Shaping a minibinder against a bacterial peroxiredoxin

The target is a thioredoxin-dependent peroxiredoxin from Pseudomonadota: MLAIGDHAPTLSIPTDTDMFSLAEQGGKKVVIFFFPRADTPGCTKEAEQFSALQDEFTAQDTVVIGVSKDKPAKQAKFRAKYGLTCLLGADHETSFCEEFGVWVEKSMYGKTYMGIQRASFIIGSDGKIVAIWPKVKVAGHAADVLETLKAL

The starting design is a helical minibinder of 91 residues: SRKERQKREIRAELRDMVRDVIDSYSKYFTPRQFRRLYRRFLRENGADLSKLISDLVAEAGNDDDLYNELVDEFLDGMQDLFKNFLDKLLQ

Predicted complex (target, then binder):
């Protein structure tokens, strides 16, 4: 997993609408929340919490993007179903999760598989990582991120 | 009861996951083939799906946040294991 002070990766990824690149955010801060799978109960709650605070993040000159390995069409359905207002990154055929170090080996019932570690990052206006939640508990998370962002 | 509702919810979420995989692999398999392959996948990777779901619900207890996190992890793992099973057949 990347560390505080590291430069965030600059690769572009699709979203449910357009391409997204950290390098092209015009000096804004970026909150990235990585989630395992669109339209599952915890991922939905997390995305709804960030969407509910969208105006507060915008007031902090901050873009919020949730990222998973779901295809763009799946992220579009996810947005429409729950009225999500944050960006939804579709890292289906790109390596954004891998470059952040959140694409990790997991185990279920003695079988191994690769999956997303639920984690969040704040990227400063200079493109450097300024805060990390390496293992997110969904309850209260978006508010914690906002509080941390305000204290920067 | 909460536990029986939760088991039904997990099974519904699992069916939705299977549909997503079907859509992703529709070039290679018909829906009838898919149903047979999914049953085979379950036998080879966890013949006791009911026990897995019951264990998840029991672990969650009355903690809705933990329940949501466990369901997310369960669905993510099942999807990846099933995709890996299918990819192996295609190679």
């Amino acid at each position: 997993m990347l560390a505080i002070g590291d430069h965030a990766p600059t690769l572009s990824i699709p979203t449910d609408t357009d391409m997204f690149s950290l390098a092209e955010q015009g000096g804004k801060k970026v909150v990235i929340f990585f989630f395992p799978r669109a339209d599952t109960p915890g991922c939905t709650k997390e995305a709804e919490q960030f969407s509910a605070l969208q105006d507060e993040f915008t007031a902090q000159d901050t873009v919020v993007i949730g990222v998973s390995k779901d295809k763009p069409a799946k992220q579009a359905k996810f947005r429409a179903k729950y009225g999500l207002t944050c960006l939804l990154g579709a890292d289906h055929e790109t390596s954004f999760c891998e470059e952040f170090g959140v694409w990790v080996e997991k185990s279920m019932y003695g079988k191994t598989y690769m999956g997303i570690q639920r984690a969040s990052f704040i990227i400063g206006s200079d493109g450097k990582i300024v805060a990390i939640w390496p293992k997110v508990k969904v309850a209260g998370h978006a508010a914690d991120v906002l509080e941390t962002l305000k204290a920067l | 009861s909460r536990k029986e509702r939760q088991k039904r919810e997990i099974r519904a979420e699992l069916r939705d996951m299977v549909r997503d995989v079907i859509d992703s692999y529709s070039k290679y398999f018909t829906p009838r083939q898919f149903r047979r392959l999914y049953r085979r996948f379950l036998r080879e990777n966890g013949a006791d799906l009911s026990k897995l779901i019951s264990d998840l619900v029991a672990e969650a207890g009355n903690d809705d946040d933990l329940y949501n996190e466990l369901v997310d992890e369960f669905l993510d793992g099942m999807q990846d294991l099933f995709k890996n099973f299918l990819d192996k057949l295609l190679q």

The site on the target includes a loop and helix running from Pro36 to Lys45, and a stretch of mostly strand from Trp103 to Ile116. The binder faces it mainly with helix 4, with helix 1 alongside. Every structure and outcome here reflects a computed view of the interface, and none is a laboratory measurement. Each design is compared with the parent, meaning the best design so far.

We begin with L75F, in helix 4, and the modelled interaction gets weaker. Leucine rests against the target's Thr40, whereas phenylalanine loses that contact and only grazes Arg37. The larger, flat ring probably fits this loop less well.

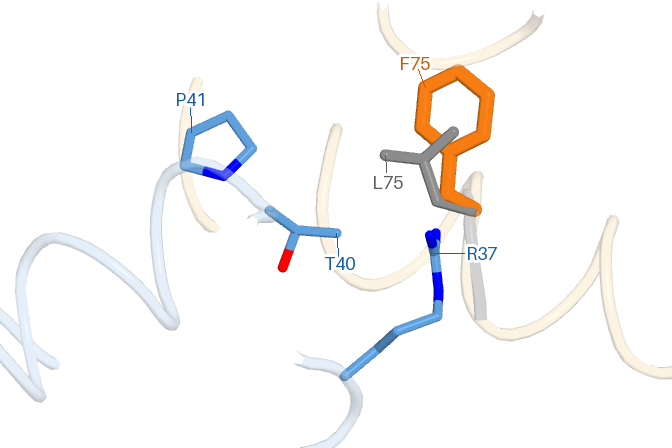
L75F near target Arg37, Thr40 and Pro41, with the old side chain gray, the new one orange and target residues blue. Throughout, dashed lines are the polar contacts of just the one model drawn; the text goes by what most predictions agree on, which may be fewer bonds.

E69R, in the same helix, also weakens the modelled interaction. Glutamate accepts a hydrogen bond from the backbone of target Val138. Arginine, a donor of opposite charge, finds no lasting partner.

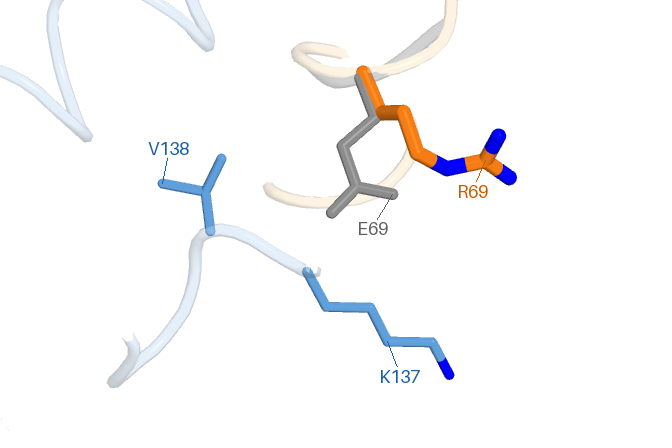
E69R beside target Lys137 and Val138.

With G77L, again in helix 4, the modelled interaction is about unchanged. Glycine hardly reaches target Met108 and Tyr113, while leucine lies against both and Lys111. Gains elsewhere, including a hydrogen bond from binder Glu59 to target Tyr109, may be offset by losses, including the salt bridge from binder Asp76 to target Lys106. The parent keeps glycine.

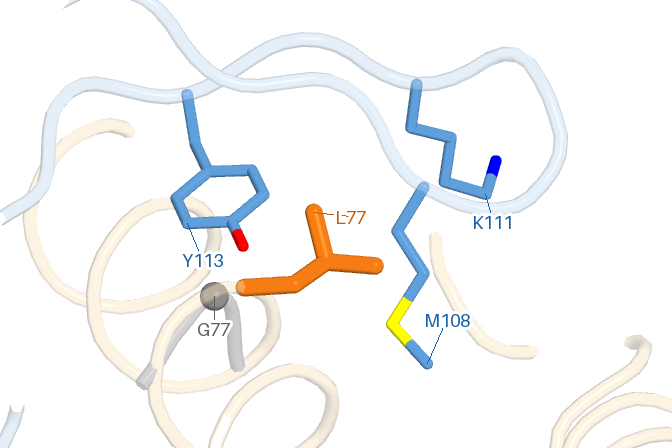
G77L with target Met108, Lys111 and Tyr113.

One position earlier, D76Q makes the modelled interaction stronger. Aspartate touches target Pro36 and pairs with Lys106. Glutamine gives up the salt bridge but keeps Pro36, reaches Gly115 and hydrogen bonds to the backbone of Ile116, so a longer, neutral amide seems to suit this strand. Binder Asp16 also gains salt bridges to target Arg37 and Lys74. This design becomes the parent.

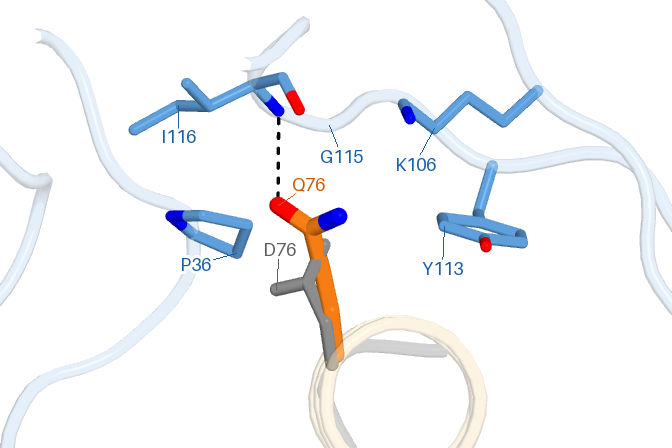
D76Q among target Pro36, Lys106, Gly115 and Ile116.

A47L changes a binder loop, and the modelled interaction strengthens again. Alanine has no consistent contact, but leucine reaches target Lys111, whose long hydrocarbon stem can accommodate a nonpolar neighbour. Hydrogen bonds also appear from binder Ser24 and Glu73 to target Lys71 and Tyr113, respectively. The parent now carries A47L and D76Q.

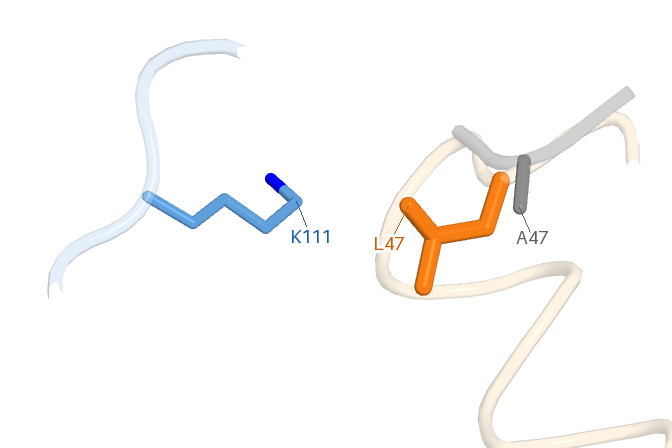
A47L next to target Lys111.

Back in helix 4, E73D gives a weaker modelled interaction. Both acids pair with target Lys106, but the hydrogen bond to Tyr113 now comes from the binder's backbone. The salt bridge that the parent makes between its Glu69 and target Lys137 also disappears. With charge conserved, reach is the likely difference.

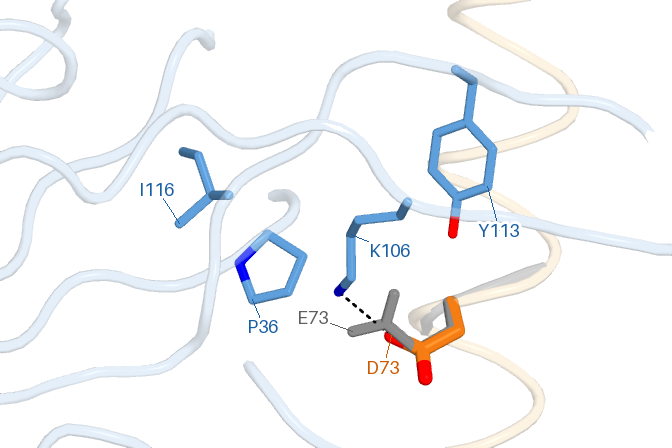
E73D with target Pro36, Lys106, Tyr113 and Ile116.

The modelled interaction gets much weaker with G77V. Valine contacts target Met108, Tyr109 and Tyr113, but binder Asp72 loses its hydrogen bonds to the backbone of target Gly42 and Cys43. Leucine was tolerated here in an earlier parent, so size alone is an unlikely cause. Valine's branching close to the backbone, or the changed parent, may alter how helix 4 sits.

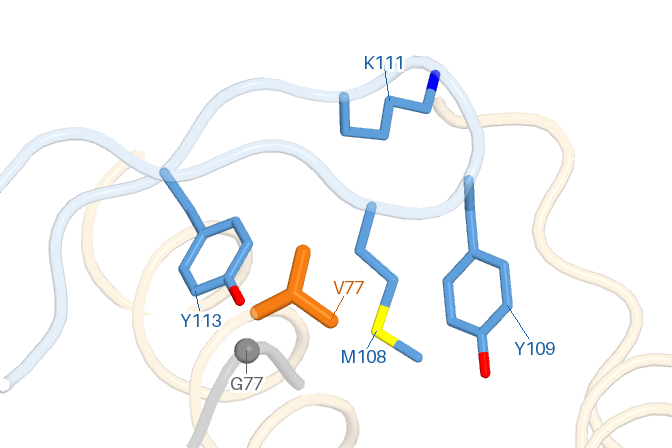
G77V facing target Met108, Tyr109, Lys111 and Tyr113.

In helix 1, D16L weakens the modelled interaction. Aspartate forms salt bridges with target Arg37 and Lys74, while leucine merely brushes Arg37. A hydrocarbon offers nothing to balance these positive charges, which plausibly explains the loss.

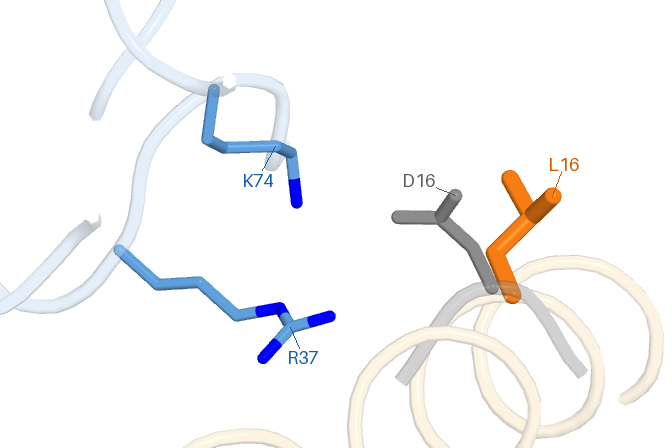
D16L near target Arg37 and Lys74.

D65E, early in helix 4, leaves the modelled interaction about where it was. Aspartate scarcely meets target Ala139, and the longer glutamate lies against it and hydrogen bonds to its backbone. The added contact brings no evident benefit, and the parent keeps Asp65.

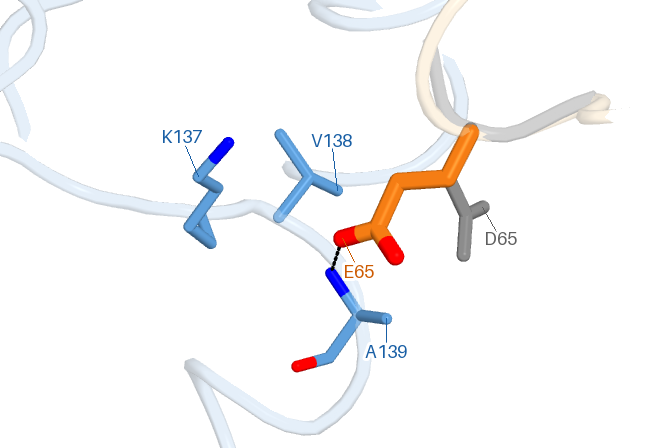
D65E alongside target Lys137, Val138 and Ala139.

A turn further along, N68Y makes the modelled interaction far weaker. Asparagine sits on target Pro41, while tyrosine spreads across Pro41, Gly42, Lys45 and Val138. Meanwhile binder Val71 leaves target Pro41, and binder Glu69 loses its salt bridge. The bulky ring may gain its contacts by displacing its neighbours.

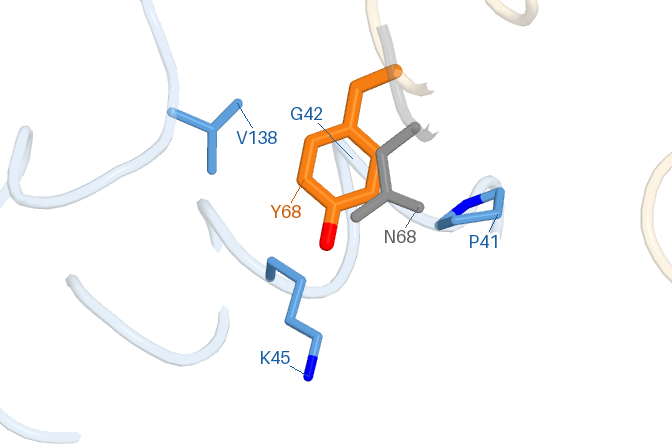
N68Y with target Pro41, Gly42, Lys45 and Val138.

Next in helix 4 is D72L, and the modelled interaction weakens sharply. Aspartate hydrogen bonds to target Thr40 and the backbone of Gly42 and Cys43, and pairs with Arg118. A carboxylate is a natural partner for the start of a helix, where backbone NH groups are exposed. Leucine touches target Pro36, Thr40 and Cys43 but can replace none of these polar bonds.

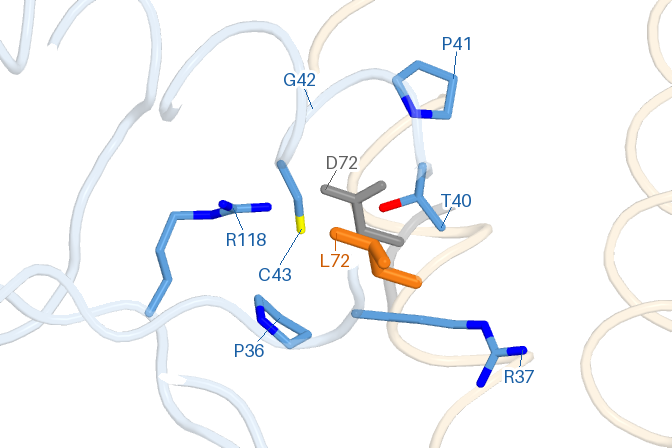
D72L amid target Pro36, Thr40, Gly42, Cys43 and Arg118.

G77N likewise leaves the modelled interaction much weaker. Where glycine made only glancing contact, asparagine meets target Met108 and Tyr113 and hydrogen bonds to the latter. Over in helix 1, however, binder Asp16 loses both salt bridges. The local contacts do not explain the result, though the distant losses suggest that the binder shifts.

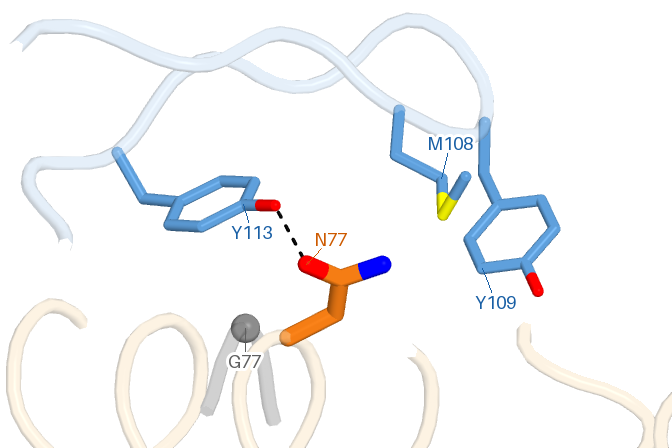
G77N beside target Met108, Tyr109 and Tyr113.

With M17Q, in helix 1, the modelled interaction gets weaker. Methionine lies against target Arg37, whereas glutamine only skims Arg37 through Thr40, and Lys74. Binder Asp16 and Asp20 both lose their salt bridges to that arginine. The nonpolar methionine may help hold it where the acids can reach.

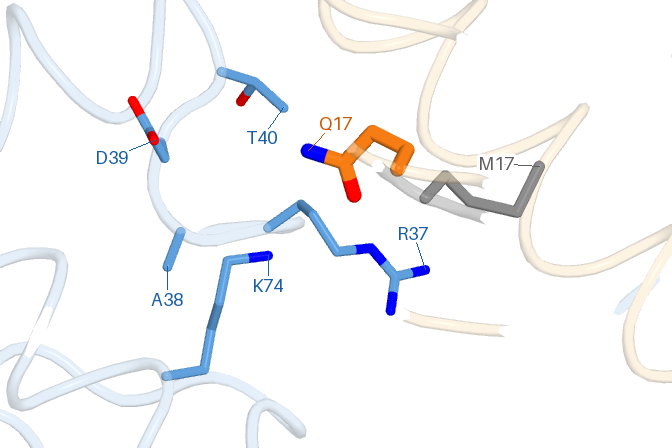
M17Q near target Arg37, Ala38, Asp39, Thr40 and Lys74.

Q76H returns us to helix 4 and greatly weakens the modelled interaction. Histidine still touches target Pro36 and Gly115, but loses Tyr113 and the hydrogen bond to the Ile116 backbone. The salt bridges of binder Asp16 go too. Neither aspartate nor histidine makes that backbone bond, which suggests that glutamine's length and flexible amide matter.

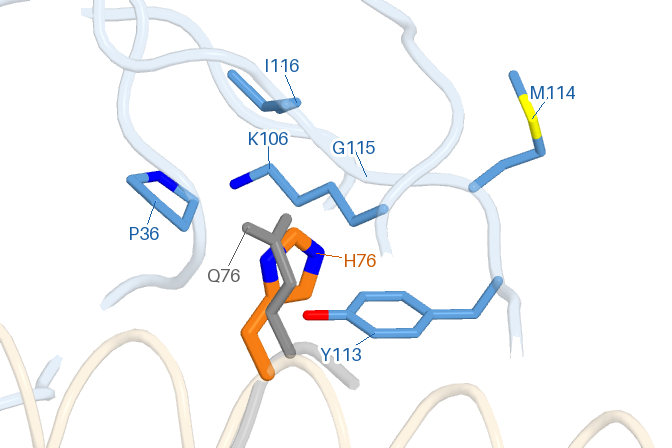
Q76H among target Pro36, Tyr113, Gly115 and Ile116.

For E73V, the modelled interaction is far weaker. Valine touches target Met108 and uses its own backbone to hydrogen bond with Tyr113, but glutamate's salt bridge to Lys106 is gone. Aspartate kept that bridge and cost less, so both charge and length appear to count.

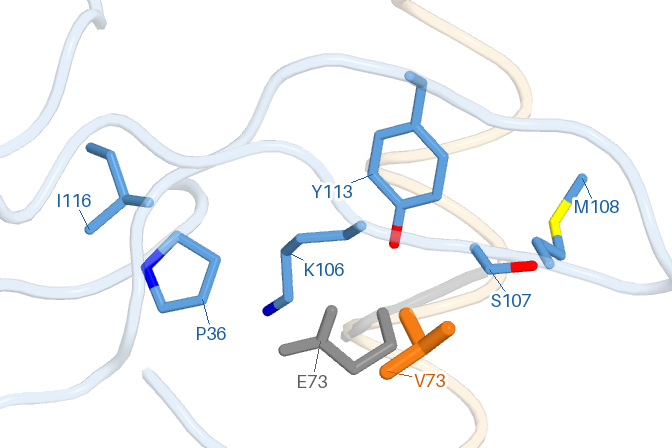
E73V with target Lys106, Met108 and Tyr113.

L90I, at the end of helix 4, makes no appreciable difference to the modelled interaction. Neither side chain stays in contact with the target, and the parent retains leucine.

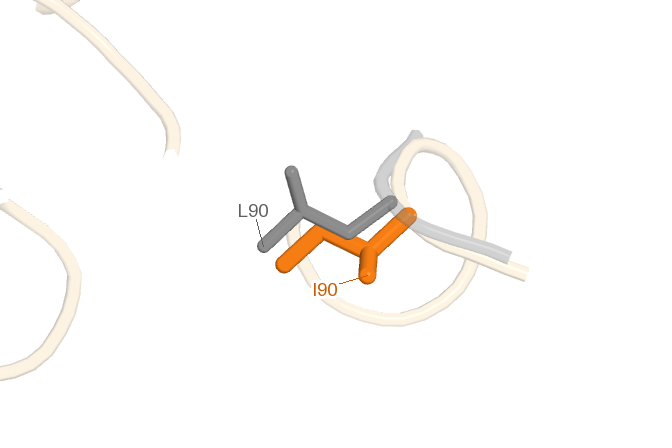
L90I, with no target residue near enough to draw.

D80E lengthens an acid in helix 4, and the modelled interaction gets stronger. Aspartate contacts target Tyr113 and Met114 and hydrogen bonds to the Met114 backbone, while glutamate keeps only Tyr113. Elsewhere, binder Leu47 settles against target Tyr109, and binder Ser24 and Glu73 lose their hydrogen bonds. These contacts do not readily explain the gain. The mutation is carried forward.

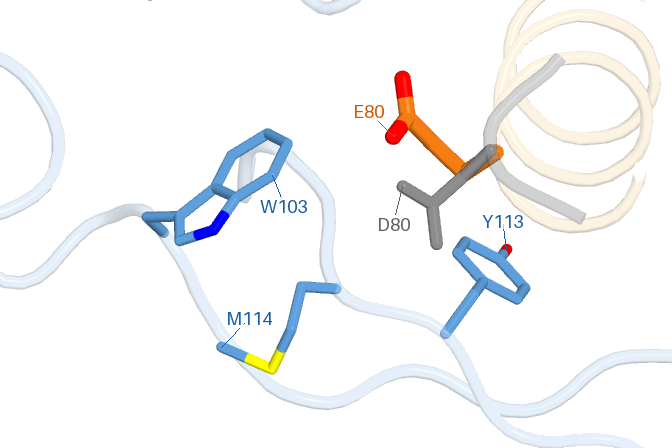
D80E next to target Trp103, Tyr113 and Met114.

The best design combines A47L, D76Q and D80E, with a confidently predicted interface and a modelled interaction far stronger than at the start: SRKERQKREIRAELRDMVRDVIDSYSKYFTPRQFRRLYRRFLRENGLDLSKLISDLVAEAGNDDDLYNELVDEFLQGMQELFKNFLDKLLQ

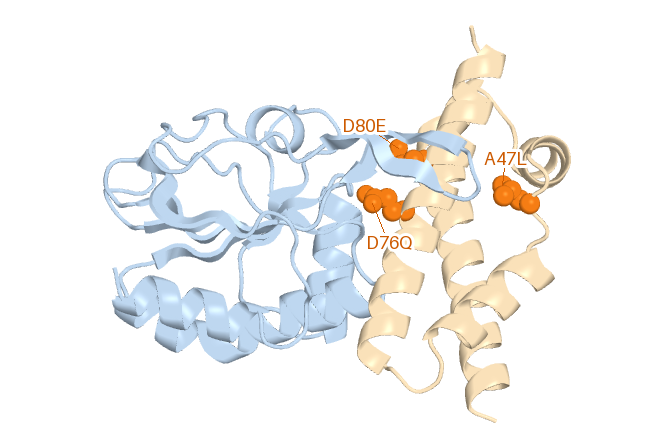
The final complex, with the target pale blue, the binder pale orange and the side chains of A47L, D76Q and D80E as orange spheres.

Against this target, the predictions favor precisely placed polar groups along binder helix 4. Position 72 calls for aspartate to meet target Thr40, Arg118 and the backbone of Gly42 and Cys43. Position 76 does best with glutamine, reaching the backbone of target Ile116. Glutamates at 69 and 73 pair with target Lys137 and Lys106, and glutamate is preferred at 80, beside target Tyr113. In binder helix 1, Asp16 and Asp20 complement target Arg37 and Lys74.

Around these, the predictions favor nonpolar support from binder Met17 on target Arg37, binder Leu75 on target Thr40, and binder Leu47 near target Tyr109 and Lys111. They argue against aromatic rings at binder positions 68, 75 and 76, against removing the acids at 16, 69, 72 and 73, and against valine or asparagine at 77, where nothing tried improves on glycine. Extra contact at one position tends not to help when it costs hydrogen bonds and salt bridges elsewhere.